# Design review: a nanobody against guanylate kinase

The target was guanylate kinase, the enzyme that phosphorylates GMP to GDP, and the binder was a 120-residue nanobody. All structures and binding effects described here were computed, and none is an experimental finding.

Target sequence: MIKMKLKKTIFFIISGPSGAGEDSVIEGLKDKIKYERVITTVTRGKRIGEREGFPYYFVSRKKFESMIKKDAFIEWADVYGDYRGATKKEIERLNKKNALALWKVDFQGVETIKKKIPGVLSVLILPPSLKVLEERLIKRKTDTPETIKKRLPFTKKWLKQRKSYDYTVINEENKLEETIDRVLRILLENLQKC

Starting nanobody: QVQLVESGGGLVQPGGSLRLSCAASGFNLRNYIMTWVRQAPGKGPEWIAVIFRYTTFNRTDSTKGRFTISRDNAKNTLYLQMTSLKPEDTALYYCAKFELSSPGSLDVYRGPGTQVTVSS

Predicted complex (target, then binder):
Amino acid sequence: MIKMKLKKTIFFIISGPSGAGEDSVIEGLKDKIKYERVITTVTRGKRIGEREGFPYYFVSRKKFESMIKKDAFIEWADVYGDYRGATKKEIERLNKKNALALWKVDFQGVETIKKKIPGVLSVLILPPSLKVLEERLIKRKTDTPETIKKRLPFTKKWLKQRKSYDYTVINEENKLEETIDRVLRILLENLQKC
Amino acid sequence: QVQLVESGGGLVQPGGSLRLSCAASGFNLRNYIMTWVRQAPGKGPEWIAVIFRYTTFNRTDSTKGRFTISRDNAKNTLYLQMTSLKPEDTALYYCAKFELSSPGSLDVYRGPGTQVTVSS
Repeated sequence: MIKMKLKKTIFFIISGPSGAGEDSVIEGLKDKIKYERVITTVTRGKRIGEREGFPYYFVSRKKFESMIKKDAFIEWADVYGDYRGATKKEIERLNKKNALALWKVDFQGVETIKKKIPGVLSVLILPPSLKVLEERLIKRKTDTPETIKKRLPFTKKWLKQRKSYDYTVINEENKLEETIDRVLRILLENLQKC
Repeated sequence: QVQLVESGGGLVQPGGSLRLSCAASGFNLRNYIMTWVRQAPGKGPEWIAVIFRYTTFNRTDSTKGRFTISRDNAKNTLYLQMTSLKPEDTALYYCAKFELSSPGSLDVYRGPGTQVTVSS
């Protein structure tokens, strides 16, 4: 038996447009590996089942803007009218753990993070096609057809960002477990190199 | 308690076939991520194939279509079916079990391996 203990924290970005299934992949990984999460600071209100620090830190827009002025964030973005970011304190907290840390980030932050954290790995989760993504969003019934139509240009930006990521994984219809296994393979192969 | 024992290696001519076996004891291999890895002289370890609960993956392009990972749960045995063997496939082949004990620790159990030599 060989015990591989991490000598430093390894950050692993999982990213994808709304409807690609990245949250389902992250959830499915919980049953297969143990990891820390980068706890993002957000300005949106809490949803049912959320509390401070789980899954996010929740602050007001005014507080977030104050934190920007104080240079508190390693990366932040405005995403659909809400601020989101990871603080330098959060990265410092995780660096002390010498652990695998998963990080959910939209495409706006990935390039900045890769510059500031050497060795971070990034995976883009994509739907099979834009048409399939539209069908998934319609089936949710959480958005109007007009809202879905307005989001399409932003989703196309996600597709253009493939080259900014180390890996791309297509989440095929009815194959979520295969998608999870592909992400897990990428993670394990990169952990073995350390 | 965990034990992995590889067998089925040997000398084979180019174009030949072999089936490697990995007998597992001390755990049910179906419940874990299992891999075949090879180590050629002067090269780093190369992950060949991975078997998960419901899926399999070939890791390298050089073995794509020629090597197939499988398991027999009743015999608690992992297999690597190798066809169209080439001299560059010469290596020590071993199976490995991954155990995810904490966010900062990955335990890897492997066997001693079985030698495959492809030579005319």

Residues are numbered sequentially along each chain, without an antibody numbering scheme.

The starting design sat across two surfaces. Its CDR3 lay along the target's strands and adjoining loops, where binder P103, G104, L106 and V108 made backbone hydrogen bonds with target L100, L6, M4 and I2, respectively. Binder D107 formed a salt bridge with target K3. The target's C-terminal helix, from E178 to E189, met the binder's CDR2 residues F52, T55, F57 and R59, along with I33 of CDR1 and framework W47.

Each mutant was compared with the parent sequence, meaning the best design up to that point.

## CDR3 and the target's strands

The binder carrying P103D underperformed the parent sequence in predicted binding. The proline had rested against target K34, Y35 and E36, whereas the mutant could not be placed reliably. An acid near target E36 may have been unfavorable, but no contacts were available to check this. Proline was retained.

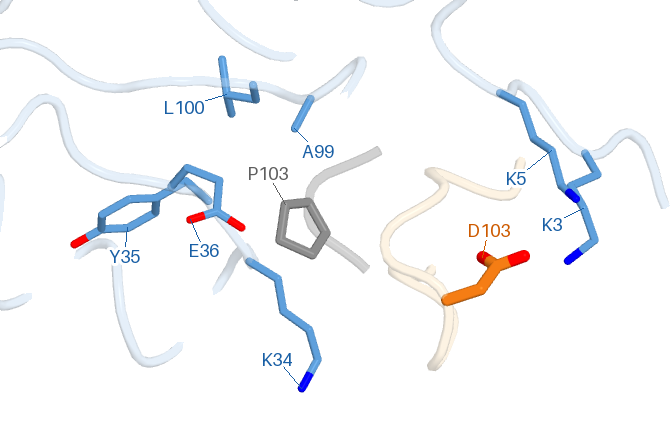
P103D overlaid on the parent's pose near target K34, Y35, E36 and L100, with the old side chain gray, the new one orange and target residues blue. Dashes in these pictures mark polar contacts in a single prediction; the description keeps to bonds found in a majority of the models.

Against the parent sequence, L106K was predicted to make a poorer binder. The leucine's backbone had paired with target M4, and with lysine no dependable binding arrangement emerged. A charge plausibly suited this nonpolar stretch badly, and the substitution was dropped.

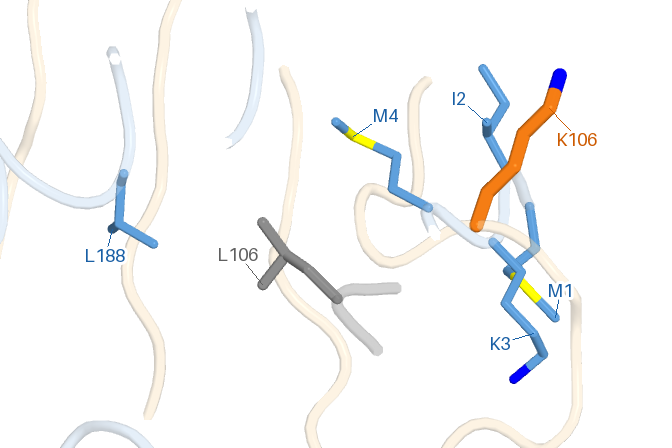
L106K overlaid on the parent's pose, with target M1, I2, K3, M4 and L188.

## CDR2 at the C-terminal helix

Once T56S was introduced, the modelled interaction strengthened greatly. The threonine had made no lasting contact, while the serine's backbone hydrogen-bonded to target R185. Binder R53 gained a backbone bond to target D181, and binder W47 and F52 reached target M4 and L188, respectively. In exchange, binder W47 lost its bond to target Q192, and binder T55 let go of target E178 and D181. Since the new bond came from the backbone, removing threonine's methyl group may have helped by letting the loop settle differently. T56S was carried forward.

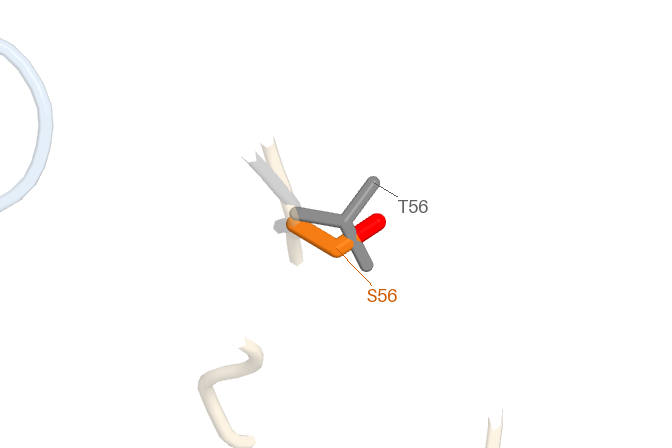
T56S, with the earlier binder overlaid on the new pose and no target residue near enough to draw.

## Nonpolar side chains of CDR3

Swapped into the parent sequence, L100I/P103A severely impaired predicted binding. Binder L100 had lain against target D31 through K34, and binder P103 against target K34 through E36. The mutant had no trustworthy placement. Reshaping both side chains may have unsettled the loop, although neither could be blamed individually. Both substitutions were discarded.

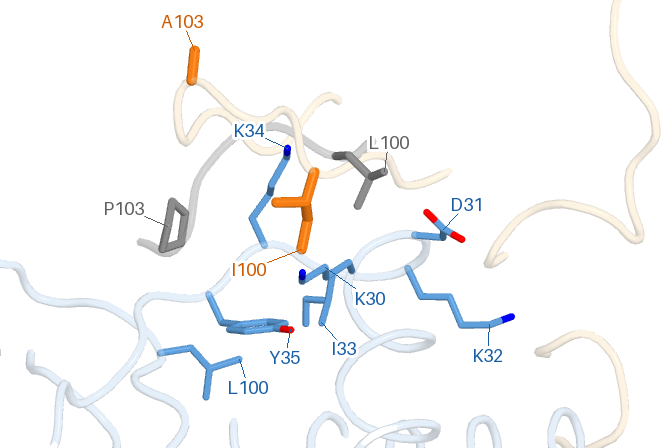
L100I/P103A overlaid on the parent's pose, with target K30 through Y35 and target L100.

The V108F mutant outperformed the parent sequence in computed binding. The phenylalanine kept valine's backbone bond and packing with target I2 and also reached target M4. Covering both nonpolar side chains with a larger ring apparently outweighed the lost contact between binder F98 and target L188. V108F joined the parent sequence.

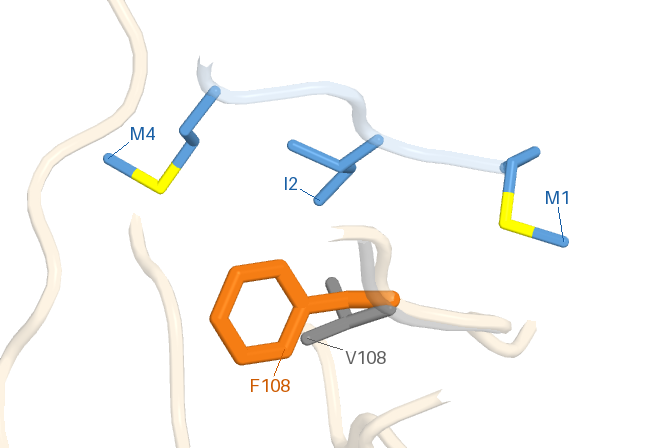
V108F beside target M1, I2 and M4.

## Across the helix and strand surfaces

Relative to the parent sequence, F57R/Y109R was predicted to bind less well. Binder F57 had covered target R185, L188 and E189, but arginine there found no stable partner, and binder R53 and Y54 lost their backbone bonds to target D181. Position 109 only grazed target M1 with either residue. This pointed toward position 57 without isolating it, and neither substitution was kept.

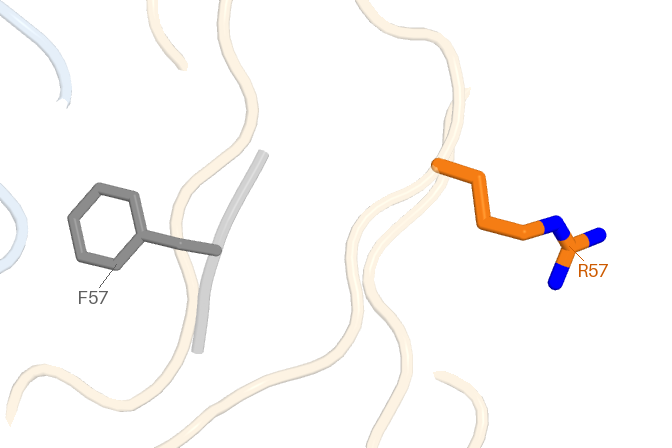
F57R, with the earlier binder overlaid on the new pose and no target residue within drawing range.

With P103S in place, the modelled interaction stayed about as strong. The serine gave up proline's packing against target K34, Y35 and E36 and its backbone bond with target L100, and merely brushed target K97 and N98. Among other shifts, binder I33 gained target L184 and L188, which may have compensated. Proline was thus replaceable in this background, though it remained in the parent sequence.

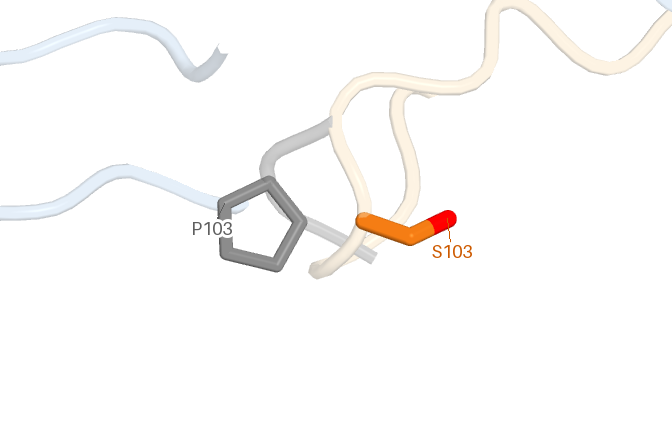
P103S, with the earlier binder overlaid on the new pose and no target residue close enough to show.

Placed in the parent sequence, F52L/S105E boosted predicted binding. The leucine held target D181, L184 and R185 but no longer reached L188, while binder I33 gained target L184 and L188 and framework P45 gained target M4. A few contacts were lost, including that of binder T55 with target D181. Position 105 stayed at the fringe of the interface, near target K5. A smaller residue at 52 may have let CDR1 approach the helix, or the glutamate may have benefited from the nearby lysine. The effects were not separated, and both substitutions went forward.

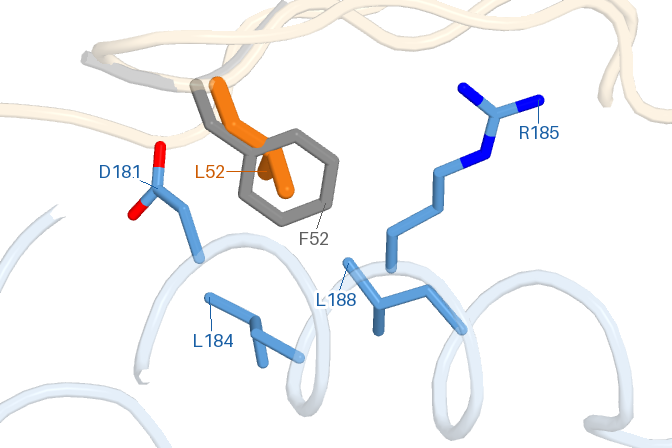
F52L against target D181, L184, R185 and L188.

The binder carrying G104N roughly matched the parent sequence in predicted binding. The asparagine preserved glycine's backbone bond with target L6, added a hydrogen bond to the backbone of target K97 and touched target A99. The cost of stripping water from an amide may have offset these additions. Glycine stayed.

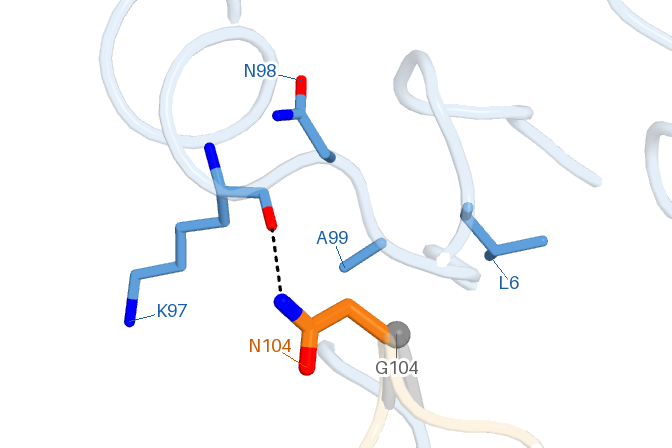
G104N with target L6, K97, N98 and A99.

## CDR2 and the helix's charged residues

Against the parent sequence, Y54F was predicted to leave binding essentially unchanged. Both rings lay against target E177, E178 and D181, and the backbone bond to D181 survived. The hydroxyl therefore seemed to contribute little, and tyrosine was kept.

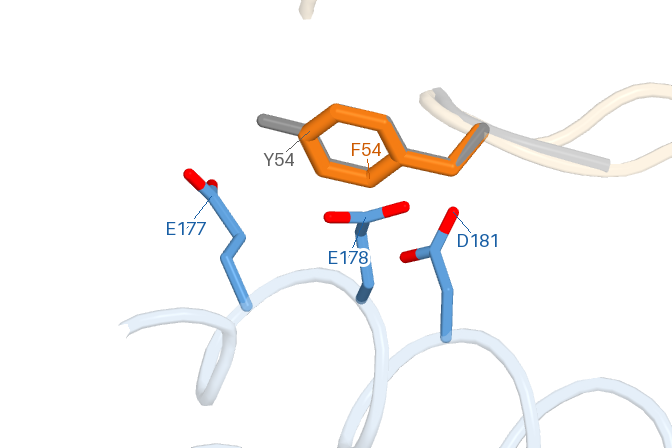
Y54F beside target E177, E178 and D181.

After T55S was introduced, computed binding held at about the same level. The threonine had packed against and hydrogen-bonded to target R185, whereas the serine bonded to target D181. This looked like an even trade of polar partners, and it was not adopted.

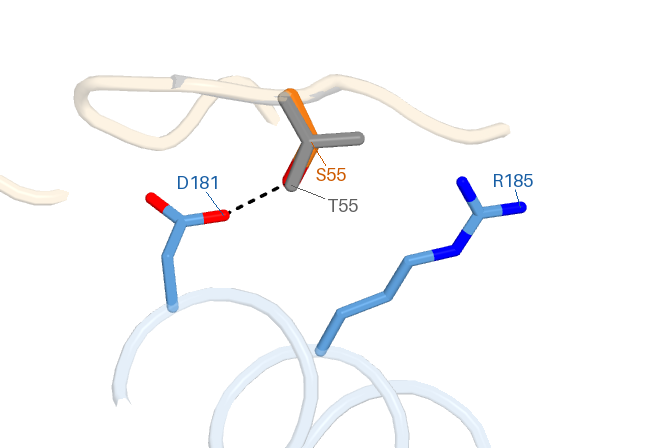
T55S with target D181 and R185.

Swapped in alone, F57R sharply impaired predicted binding. The ring's contacts with target R185, L188 and E189 disappeared, and the arginine made no persistent ones. Binder R53 also lost its bond to target D181, and binder Y54 its contact with target E177. This mutant isolated position 57, where lost packing was the likely cause, perhaps aggravated by a positive charge near target R185. Phenylalanine was retained.

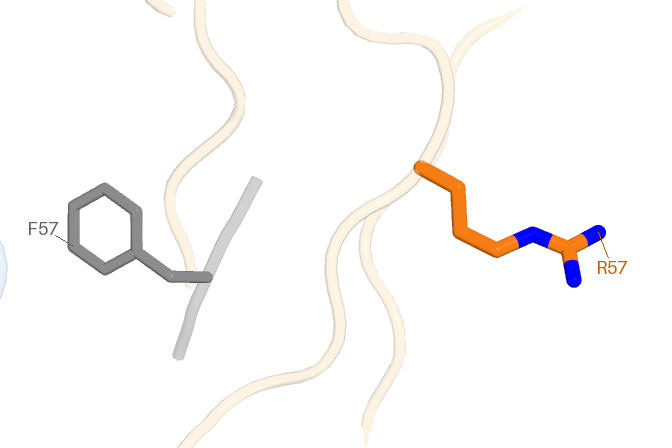
F57R alone, with the earlier binder overlaid on the new pose and no target residue near enough to draw.

## Side-chain packing in CDR2 and CDR3

The F57S/L100F mutant fell short of the parent sequence in modelled binding. Serine at 57, like arginine, failed to engage the helix. Binder F100 kept the leucine's contacts with target I33 and L100 and added packing with target K34 and L191, but lost the backbone bond to K34. The result fitted a need for the ring at 57, although either substitution could have contributed. Neither was kept.

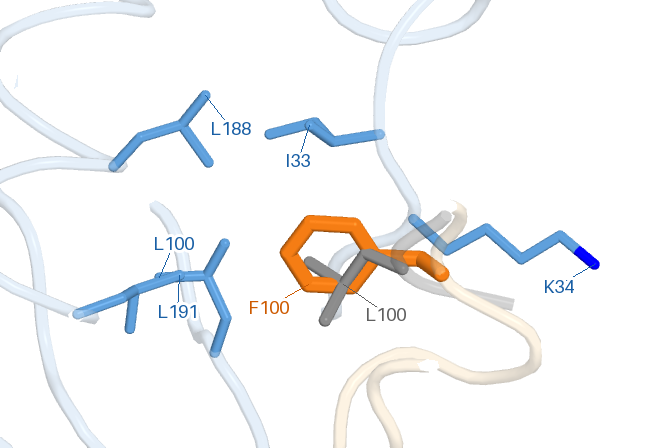
Binder L100F among target I33, K34, L100, L188 and L191.

Compared with the parent sequence, L52D/Y54L was predicted to make a far poorer binder. The aspartate formed a salt bridge with target R185, but it sat near the like charge of target D181 and lacked leucine's contact with target L184. Binder L54 touched only target E178, losing the tyrosine's hold on E177 and D181, and binder T55 parted from target R185. Repulsion and reduced packing probably outweighed the salt bridge, and the pair was rejected.

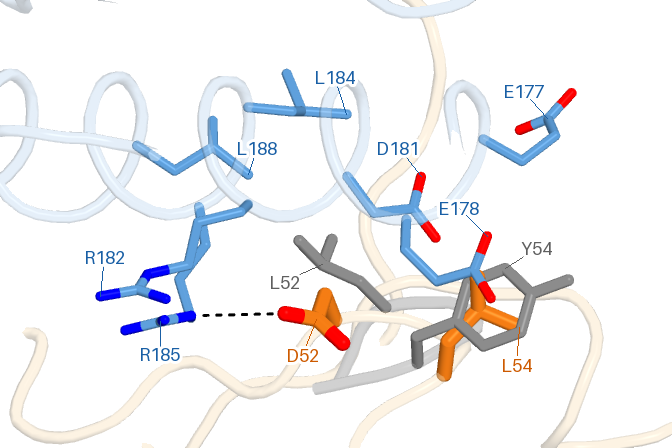
L52D/Y54L with target E177, E178, D181, L184 and R185 among the residues drawn.

Once L52V/L106I was introduced, the predicted interaction weakened. The valine kept target D181 and L184 but missed R185, which binder T55 and S56 also released. The isoleucine kept its backbone bond and packing with target M4 but missed target L6. Both replacements branch closer to the backbone than leucine and may have lacked its reach, though their shares of the loss were unknown. Both leucines stayed.

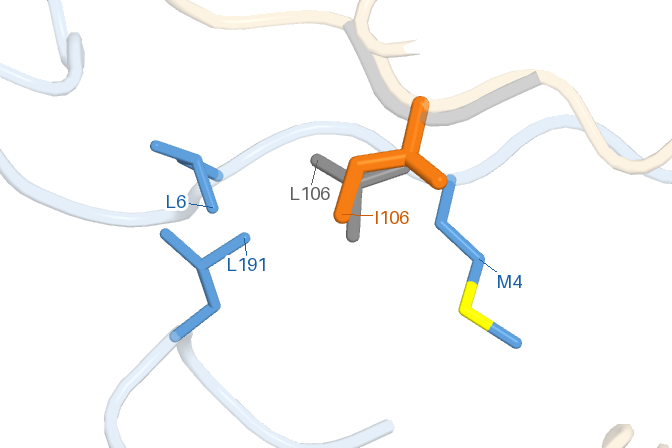
L106I with target M4, L6 and L191.

## The whole interface

The best design overall carried F52L/T56S/S105E/V108F. It had a confidently modelled interface and was predicted to bind far better than the starting design.

Final nanobody: QVQLVESGGGLVQPGGSLRLSCAASGFNLRNYIMTWVRQAPGKGPEWIAVILRYTSFNRTDSTKGRFTISRDNAKNTLYLQMTSLKPEDTALYYCAKFELSSPGELDFYRGPGTQVTVSS

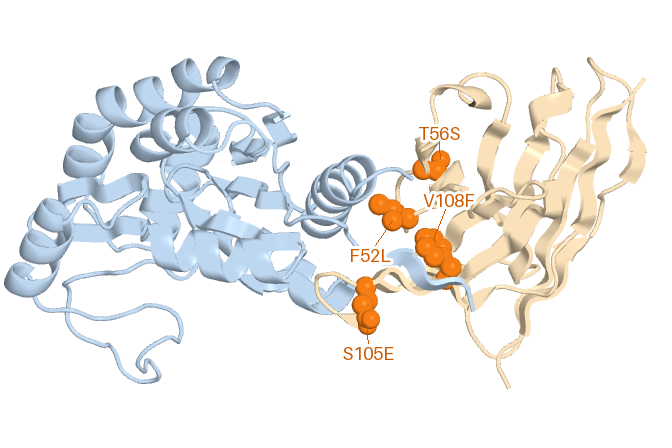
The final complex, with the target pale blue, the binder pale orange and side chains that differ from the start as orange spheres.

Along the target's strands, the predictions favored a CDR3 that paired through its backbone with target I2, M4 and L6 and covered their side chains, using leucine at 106 and phenylalanine at 108. Binder L100 and D107 also engaged this surface, though neither was varied alone. Serine at 103 and asparagine at 104 were tolerated without benefit, while aspartate at 103 and lysine at 106 were disfavored.

On the helix, the predictions favored serine over threonine at binder position 56 and a phenylalanine at 57 lying across target R185, L188 and E189. Paired substitutions suggested, less firmly, a nonpolar residue of leucine's reach at 52 and an aromatic ring at 54, while either small hydroxyl side chain served at 55. Although this helix is rich in charges, the predictions favored packing against it with hydrogen bonds to target D181 and R185, and argued against removing the ring at 57 or placing an acid beside target D181.